# Fitting a helical minibinder to a MarR family regulator

This site asks a binder to cover nonpolar side chains on several helices while accommodating the polar and charged groups between them. The target is a MarR family transcriptional regulator from Arcobacteraceae, possibly one domain of it, and the binder has 71 residues in three helices. All structures and effects on binding described here are computed predictions, not laboratory measurements.

Target sequence: MKKELIALASKVTDLSNKLIISQLEKNNINGIVPSHGSIFILLYENEQVTMKDIADFVHKTKPTVTILVDKLVKMGYVKKEKSKTDSRVTFVELTQKGKDLKPVFEEISNNINNIIYKNLTTNEAVQTEKTLRKVIANLNFEDIV

Starting binder: ERERESIALLSLYALLVKYFEASNGKNSAKAFYKLRKEASSNPDKSRAFDKYGFLFFFFLLFLSEERKKEQ

Computed backbone of the complex, before any changes:
């Protein structure tokens, strides 16, 4: 046995990541980075947030968050609005174009899984996932002592 | 190294599933926030999170969509 489990997992994740980038490009979604995904997650589940909420969520400095958010504003996915009661607060929310990206992202997610599983029998898929869960449990460290 | 990133990635993946299920599949932002906090405490996890953040994003969307199909 070659004991290649971690190396194979690494290759699967690298290829999956490249596939994601290719699917984004195919849908004309160019120039977003992983931190933008974090912002979309926050905004899909919270109708409106502040710039501070975003900075806390992504663990980035306020200048960095401004750059990330302004990119999404320029692309038409989000809008900013100063609070009328406290000018130090800036609200951020999705535009309709930004809301319309969610089904596109969901389609990309489904396509990725269709590609990953297309040549696996049901038994192969189930056994692979079961085995990986065992490996993850072993790596959880609480049971190693 | 690359294999330490892969171990960190597997750990983060398992935690994302755990956190998503703890929120009854209804608060992906809370699950993702907890994952990000965990990642920030370990350099290998932080690098894995930065490099593979799209995987976590699209996996979370997949979990949310599968939850809807169970209805």
């Amino acid at each position: 046995m070659k004991k290649e489990l971690i190396a194979l997992a690494s290759k699967v994740t690298d290829l999956s990541n490249k596939l994601i980038i290719s699917q984004l490009e195919k849908n004309n979604i160019n120039g977003i980075v992983p931190s933008h995904g974090s912002i979309f997650i926050l905004l899909y589940e919270n109708e409106q947030v502040t710039m501070k909420d975003i900075a806390d969520f992504v663990h980035k400095t306020k200048p960095t968050v401004t750059i990330l958010v302004d990119k999404l504003v320029k692309m038409g996915y989000v809008k900013k609005e100063k609070s009328k009661t406290d000018s130090r607060v800036t609200f951020v929310e999705l535009t309709q174009k930004g809301k319309d990206l969610k089904p596109v992202f969901e389609e990309i997610s489904n396509n990725i899984n269709n590609i990953i599983y297309k040549n696996l029998t049901t038994n192969e898929a189930v056994q692979t996932e079961k085995t990986l869960r065992k490996v993850i449990a072993n790596l959880n460290f609480e049971d190693i002592v | 190294e690359r294999e330490r990133e892969s171990i960190a990635l597997l750990s983060l993946y398992a935690l994302l599933v755990k956190y998503f299920e703890a929120s009854n599949g209804k608060n992906s932002a809370k699950a993702f926030y907890k994952l990000r906090k965990e990642a920030s405490s370990n350099p290998d996890k932080s690098r894995a999170f930065d490099k593979y953040g799209f995987l976590f994003f699209f996996f979370l969307l997949f979990l949310s969509e599968e939850r809807k199909k169970e209805q």

Substitutions are always in the binder. Each mutant is made from, and compared with, the baseline, meaning the best design so far. Only a mutant that scores above it is carried forward.

## Tyr52His/Phe62Tyr

Tyr52His/Phe62Tyr, in helix 3, scores level with the baseline. His52 keeps tyrosine's contact with target Thr13, but its hydrogen bond goes to target Asn17 instead of Asp14. Tyr62 only grazes target Asn113, where phenylalanine rested. A new salt bridge from binder Asp50 to target Lys60 may offset the looser fit.

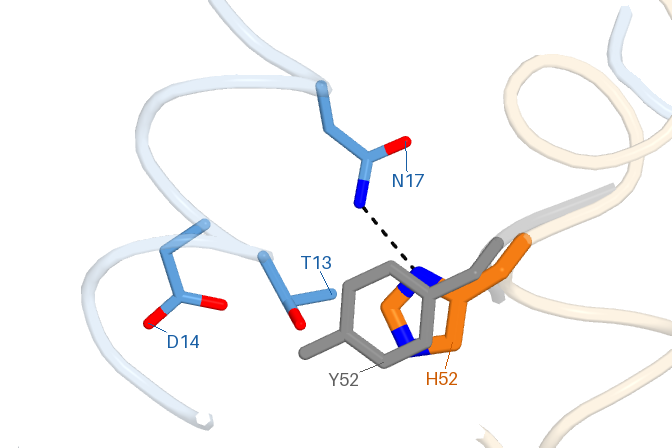
Tyr52His beside target Thr13, Asp14 and Asn17, with the old side chain gray, the new one orange and target residues blue. Here and below, any dashes link polar atoms that lie close in one sampled model; the text counts only contacts that most of the models share.

## Lys26Arg/Tyr33Phe/Phe57Leu

Lys26Arg/Tyr33Phe/Phe57Leu scores far below the baseline and cannot be placed reliably on the target. In the baseline, loop residue Lys26 has no steady partner and binder Tyr33 meets target Phe57. The binder's own Phe57 covers target Gly37, Phe40, Ile41 and Phe105, a patch that leucine may be too small to fill.

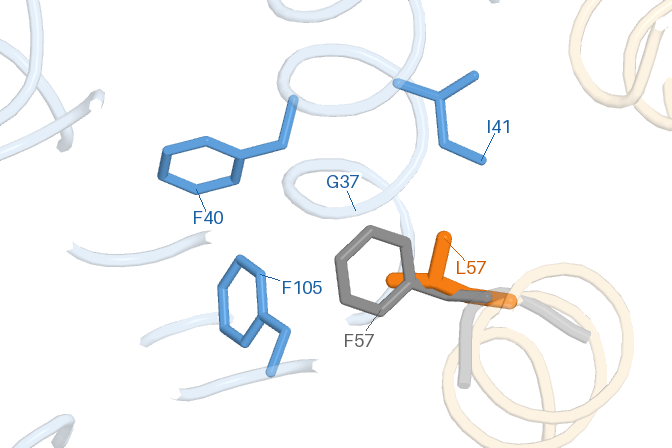
Phe57Leu with target Gly37, Phe40, Ile41 and Phe105.

## Tyr52Gln/Phe58Tyr

With Tyr52Gln/Phe58Tyr, the score falls far below the baseline, and the binding geometry is uncertain. Binder Phe58 normally sits among target Ile20, Phe105, Ile108 and Ser109, where an added hydroxyl could be costly to bury. Glutamine also removes the ring lying against target Thr13 and Asn17, so either substitution could be responsible.

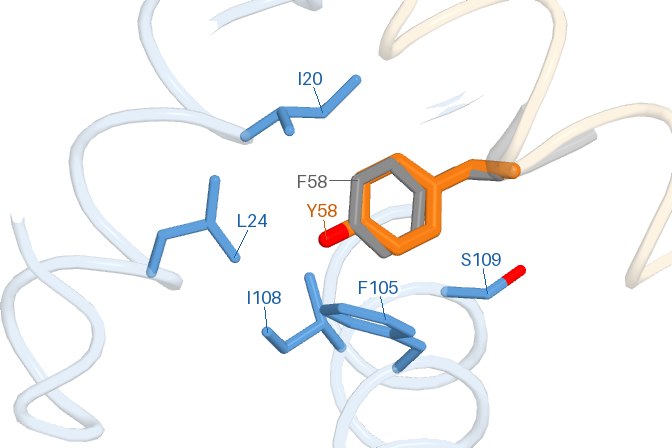
Phe58Tyr among target Ile20, Leu24, Phe105, Ile108 and Ser109.

## Lys51Glu/Phe54Tyr/Phe57Ile

Lys51Glu/Phe54Tyr/Phe57Ile scores below the baseline, without a dependable complex. Binder Lys51 only brushes target Asn17, whereas binder Phe54 nestles against target Ile20, Leu24, Ile32, Val33 and Pro34. A hydroxyl may suit that greasy patch poorly, and branched isoleucine may not replace the flat ring at binder position 57.

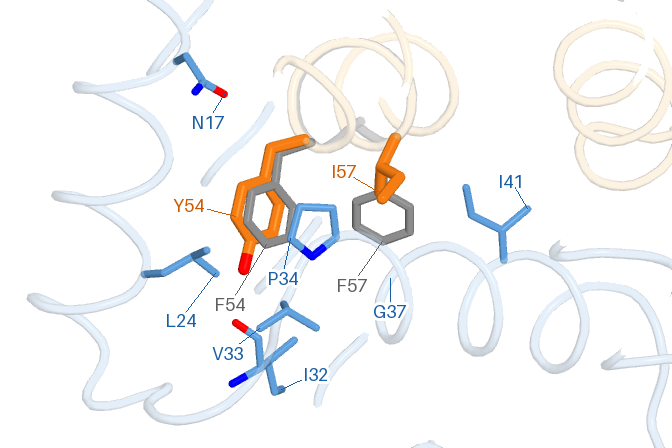
Phe54Tyr/Phe57Ile near target Leu24, Ile32, Val33, Pro34, Gly37 and Ile41.

## Lys51Gln/Phe62Asn

Lys51Gln/Phe62Asn leaves the score essentially unchanged. Gln51 remains peripheral. Asn62 trades ring packing for a hydrogen bond to target Asn113, while binder Phe58 loses its backbone hydrogen bond to target Ser109. Binder position 62 apparently does not need a ring.

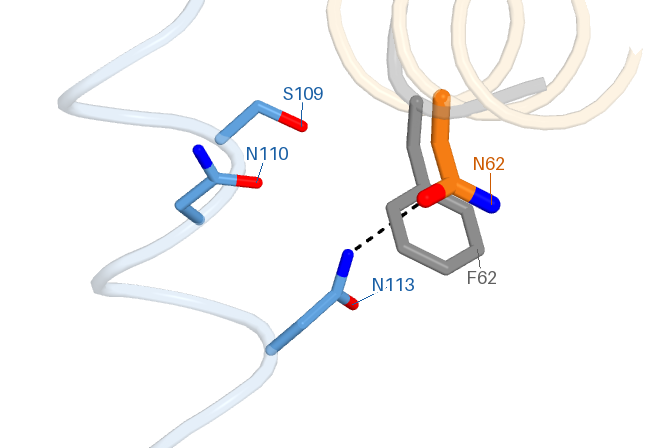
Phe62Asn beside target Ser109, Asn110 and Asn113.

## Asn27Tyr/Ser28Phe/Arg36Tyr

Asn27Tyr/Ser28Phe/Arg36Tyr comes in below the baseline, with its placement unresolved. In the baseline, Asn27 grazes target Glu45, Ser28 hydrogen bonds to it, and Arg36 hydrogen bonds to the backbone of target Val58. Bulky rings may disrupt these polar attachments of helix 2.

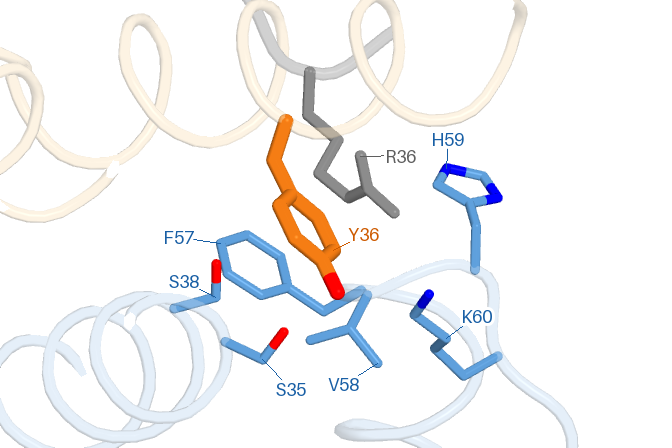
Arg36Tyr near target Phe57, Val58, His59 and Lys60.

## Glu3Val/Phe54Trp

Glu3Val/Phe54Trp roughly ties the baseline. Val3 touches target Ile6 as glutamate did. Trp54 retains phenylalanine's nonpolar partners and also reaches target Gly37, suggesting room for a larger ring but no evident reward.

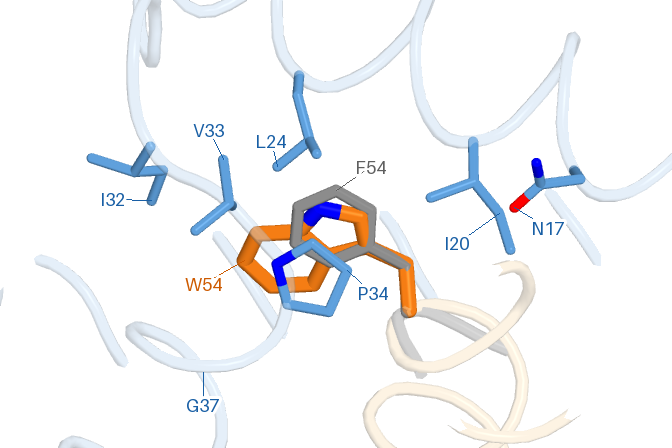
Phe54Trp against target Ile20, Leu24, Ile32, Val33, Pro34 and Gly37.

## Asp50Leu/Phe57Met

The score for Asp50Leu/Phe57Met is below the baseline, and no trustworthy arrangement emerges. Binder Asp50 only skims target Pro34, making the lost ring the likelier cause. Leucine, isoleucine and methionine at binder position 57 all accompany declines, though none is tested alone.

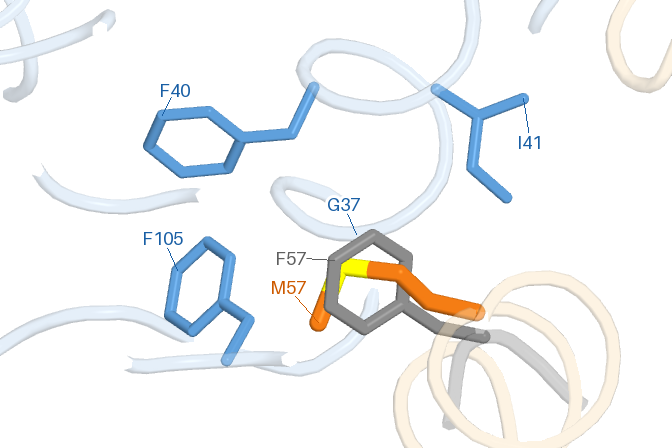
Phe57Met with target Gly37, Phe40, Ile41 and Phe105.

## Arg36Asp/Phe58Met/Leu61Phe

Arg36Asp/Phe58Met/Leu61Phe lands far below the baseline, and its contacts cannot be read with confidence. Aspartate should relieve arginine's repulsion with target Lys60, but may be too short to reach target Val58 and His59. Binder Phe58 and Leu61 both touch target Phe105, so reshaping them together may spoil their shared fit.

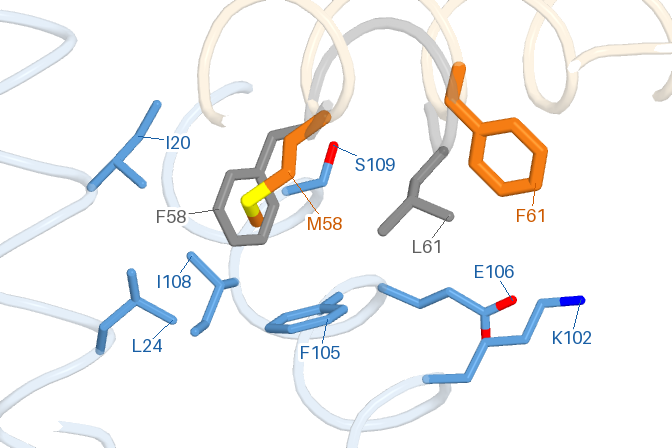
Phe58Met/Leu61Phe around target Ile20, Lys102, Phe105 and Ile108.

## Leu9Phe/Ser11Gln/Phe32Met

Leu9Phe/Ser11Gln/Phe32Met scores far above the baseline and replaces it. In helix 1, Phe9 keeps leucine's contact with target Thr13, and Gln11 hydrogen bonds to the backbone of target Leu139, where the shorter serine had no steady partner. In helix 2, Met32 retains target Ile41 and Phe57 but releases Ser38.

Elsewhere, binder Asp50 pairs with target Lys60, and binder Phe54 gains target Ile21. Glutamine's reach and methionine's flexibility may help seat the binder, but their shares cannot be separated.

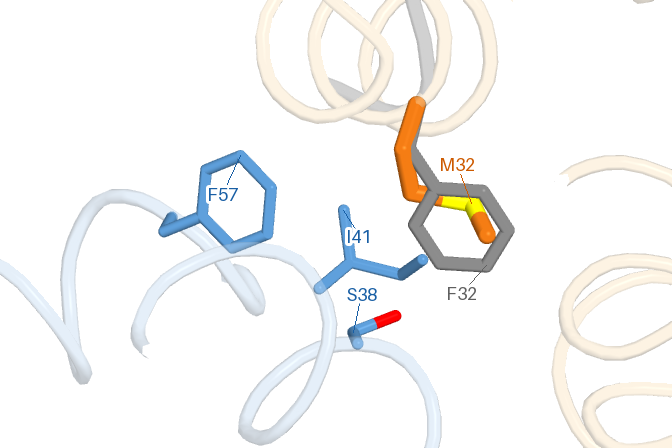
Phe32Met beside target Ser38, Ile41 and Phe57.

## Ala14Ser/Glu65Arg

Ala14Ser/Glu65Arg scores above the baseline and is carried forward. Ser14 rests on target Ile136 as alanine did. Late in helix 3, Arg65 turns an encounter between two negative charges into a salt bridge with target Glu106, the more plausible source of the gain.

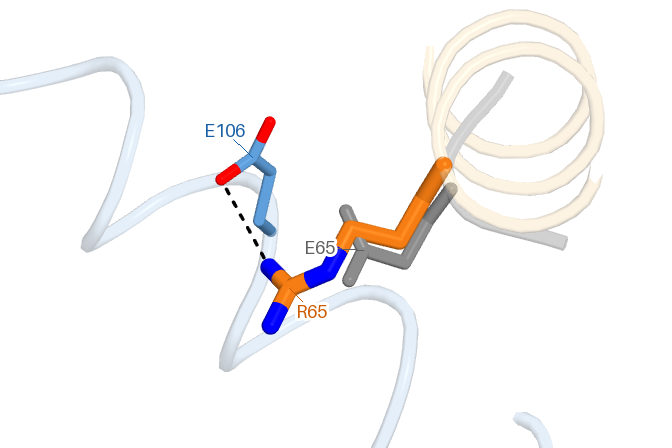
Glu65Arg beside target Glu106.

## Asn27Ser/Ser40Asn

Asn27Ser/Ser40Asn lifts the score above the baseline, and both substitutions stay. Glancing contacts become closer ones: Ser27 hydrogen bonds from the loop to target Glu45, and the longer Asn40 lies against target His59. These seem to outweigh losing binder Ser28's side-chain bond to target Glu45 and binder Glu3's contact with target Ile6.

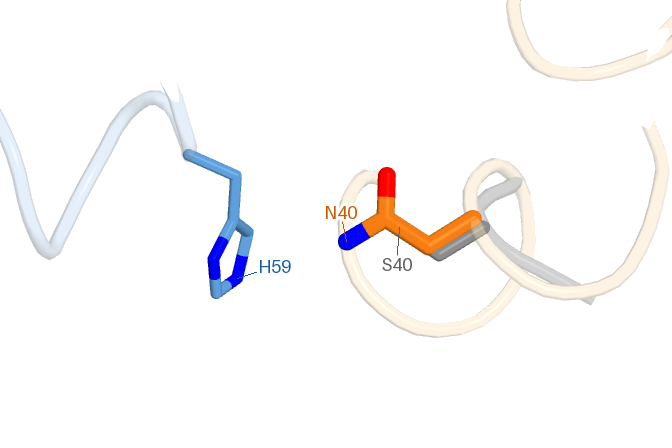
Ser40Asn beside target His59.

## Ser28Leu/Tyr33Phe

Ser28Leu/Tyr33Phe scores on a par with the baseline. Leu28 preserves contact with target Ile41 and the backbone hydrogen bond to target Glu45. Phe33 still meets target Phe57, so the hydroxyl looks dispensable, which adds to the suspicion on Phe57Leu in the earlier mutant containing Tyr33Phe.

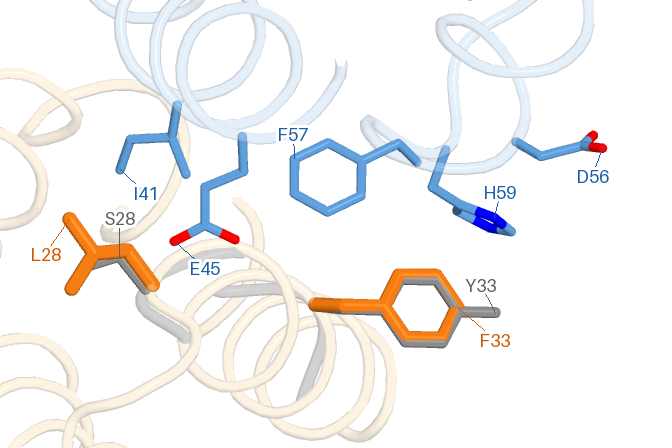
Ser28Leu/Tyr33Phe near target Ile41, Glu45 and Phe57.

## Tyr52Leu/Phe58Leu/Arg65Glu

Tyr52Leu/Phe58Leu/Arg65Glu drops far below the baseline. Leu52 loses target Thr13 and the hydrogen bond to target Asp14, while Leu58 no longer reaches target Ile108. Glu65 again faces the like charge of target Glu106. Thinner packing and repulsion probably both contribute.

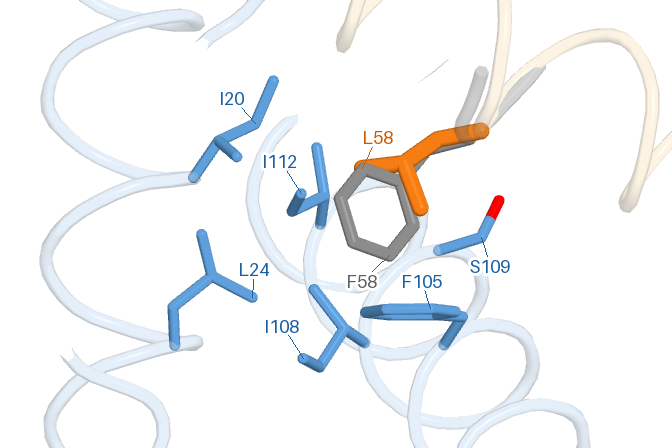
Phe58Leu among target Ile20, Phe105, Ile108 and Ser109.

## Ser14Met/Ser28Arg

Ser14Met/Ser28Arg scores far below the baseline. Met14 contacts target Arg133 instead of Ile136, perhaps because it cannot fit where alanine and serine do. Arg28 gains a salt bridge with target Glu45 but approaches positively charged target Lys102, which may cancel the benefit.

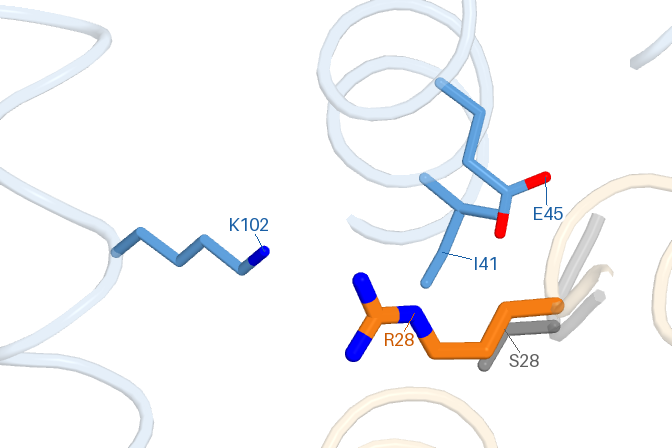
Ser28Arg with target Ile41, Glu45 and Lys102.

## Met32Ser/Gly53Lys

Met32Ser/Gly53Lys puts the score far below the baseline and yields no reliable docking. Serine is probably too small to cover target Ile41 and Phe57 as methionine does. Binder Gly53 lies just off target Pro34, where a long, charged side chain may be hard to accommodate.

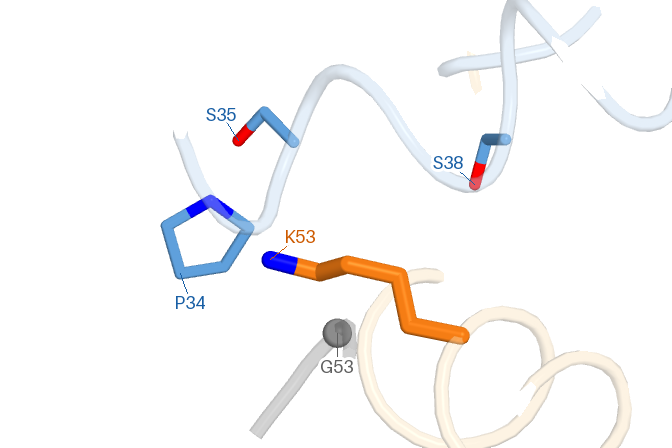
Gly53Lys laid onto the baseline's pose, near target Pro34, Ser35 and Ser38.

## Leu61Tyr/Lys68His

Leu61Tyr/Lys68His ends up far below the baseline. Tyr61 extends beyond target Phe105 to Tyr44, Lys102 and Glu106, and His68 removes a repulsion with target Lys102 without finding a partner. However, the binder loses its Asp50 salt bridge, Ser28's contact with target Ile41 and Phe54's with target Ile21. The larger ring may shift the whole binder.

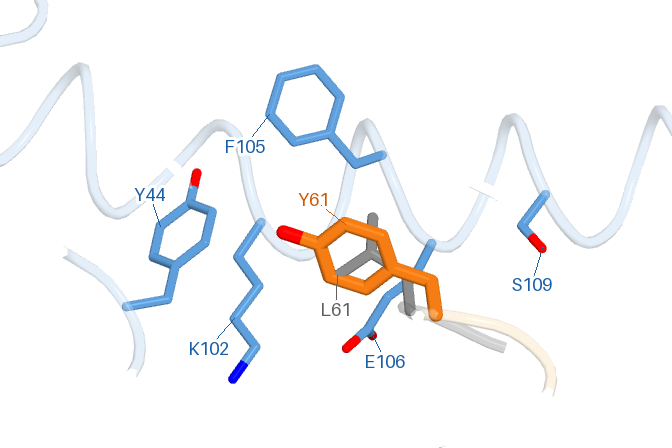
Leu61Tyr among target Tyr44, Lys102, Phe105 and Glu106.

## Leu10Trp/Gly53Trp

With Leu10Trp/Gly53Trp, the design scores far below the baseline. Trp10 keeps target Ala9 and Ile136 and adds a hydrogen bond to target Thr13. Trp53 spreads over target Ile32, Val33, Pro34 and Gly37, which glycine left largely untouched. Meanwhile, binder Ser6, Ser28 and Asn40 lose contacts with target Ser10, Ile41 and His59, respectively, suggesting that the added bulk displaces existing attachments.

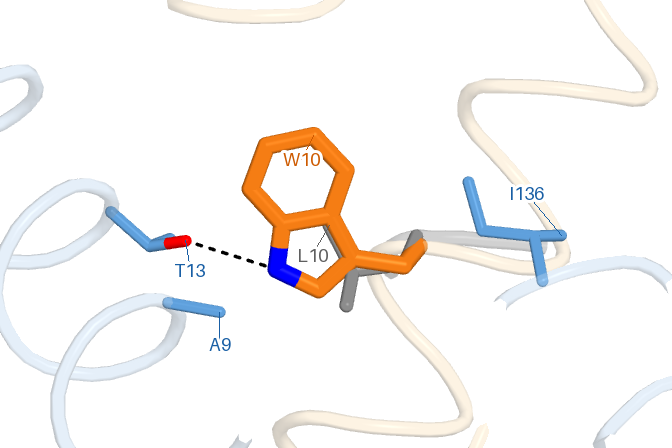
Leu10Trp beside target Ala9, Thr13 and Ile136.

## The best design and what the target favors

The best design carries Leu9Phe/Ser11Gln/Ala14Ser/Asn27Ser/Phe32Met/Ser40Asn/Glu65Arg. It scores far above the start, with a confidently predicted interface.

Final sequence: ERERESIAFLQLYSLLVKYFEASNGKSSAKAMYKLRKEANSNPDKSRAFDKYGFLFFFFLLFLSRERKKEQ

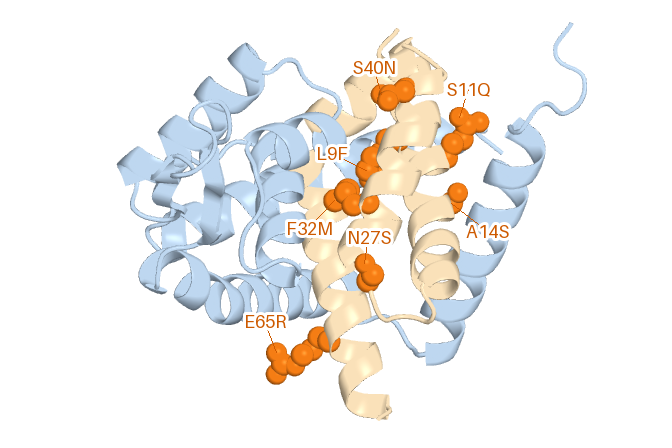
The final complex, with the target pale blue, the binder pale orange and side chains that differ from the start as orange spheres.

The predictions favor a nonpolar core on binder helix 3: phenylalanine at 57 and 58, phenylalanine or tryptophan at 54, and leucines at 55, 60 and 61. Beside it, a ring that can hydrogen bond suits position 52. On helix 2, Met32 and an aromatic residue at 33 cover target Phe57.

Around that core, they favor matched polar partners: binder Gln11 for the backbone of target Leu139, Ser27 for target Glu45, Asn40 for target His59, Asp50 for target Lys60 and Arg65 for target Glu106.

Because the substitutions come in groups, these preferences remain inferences. The predictions argue against losing the core rings, placing an acid opposite target Glu106, or adding bulk at binder positions 14, 53 and 61, even when the larger side chain makes new contacts of its own.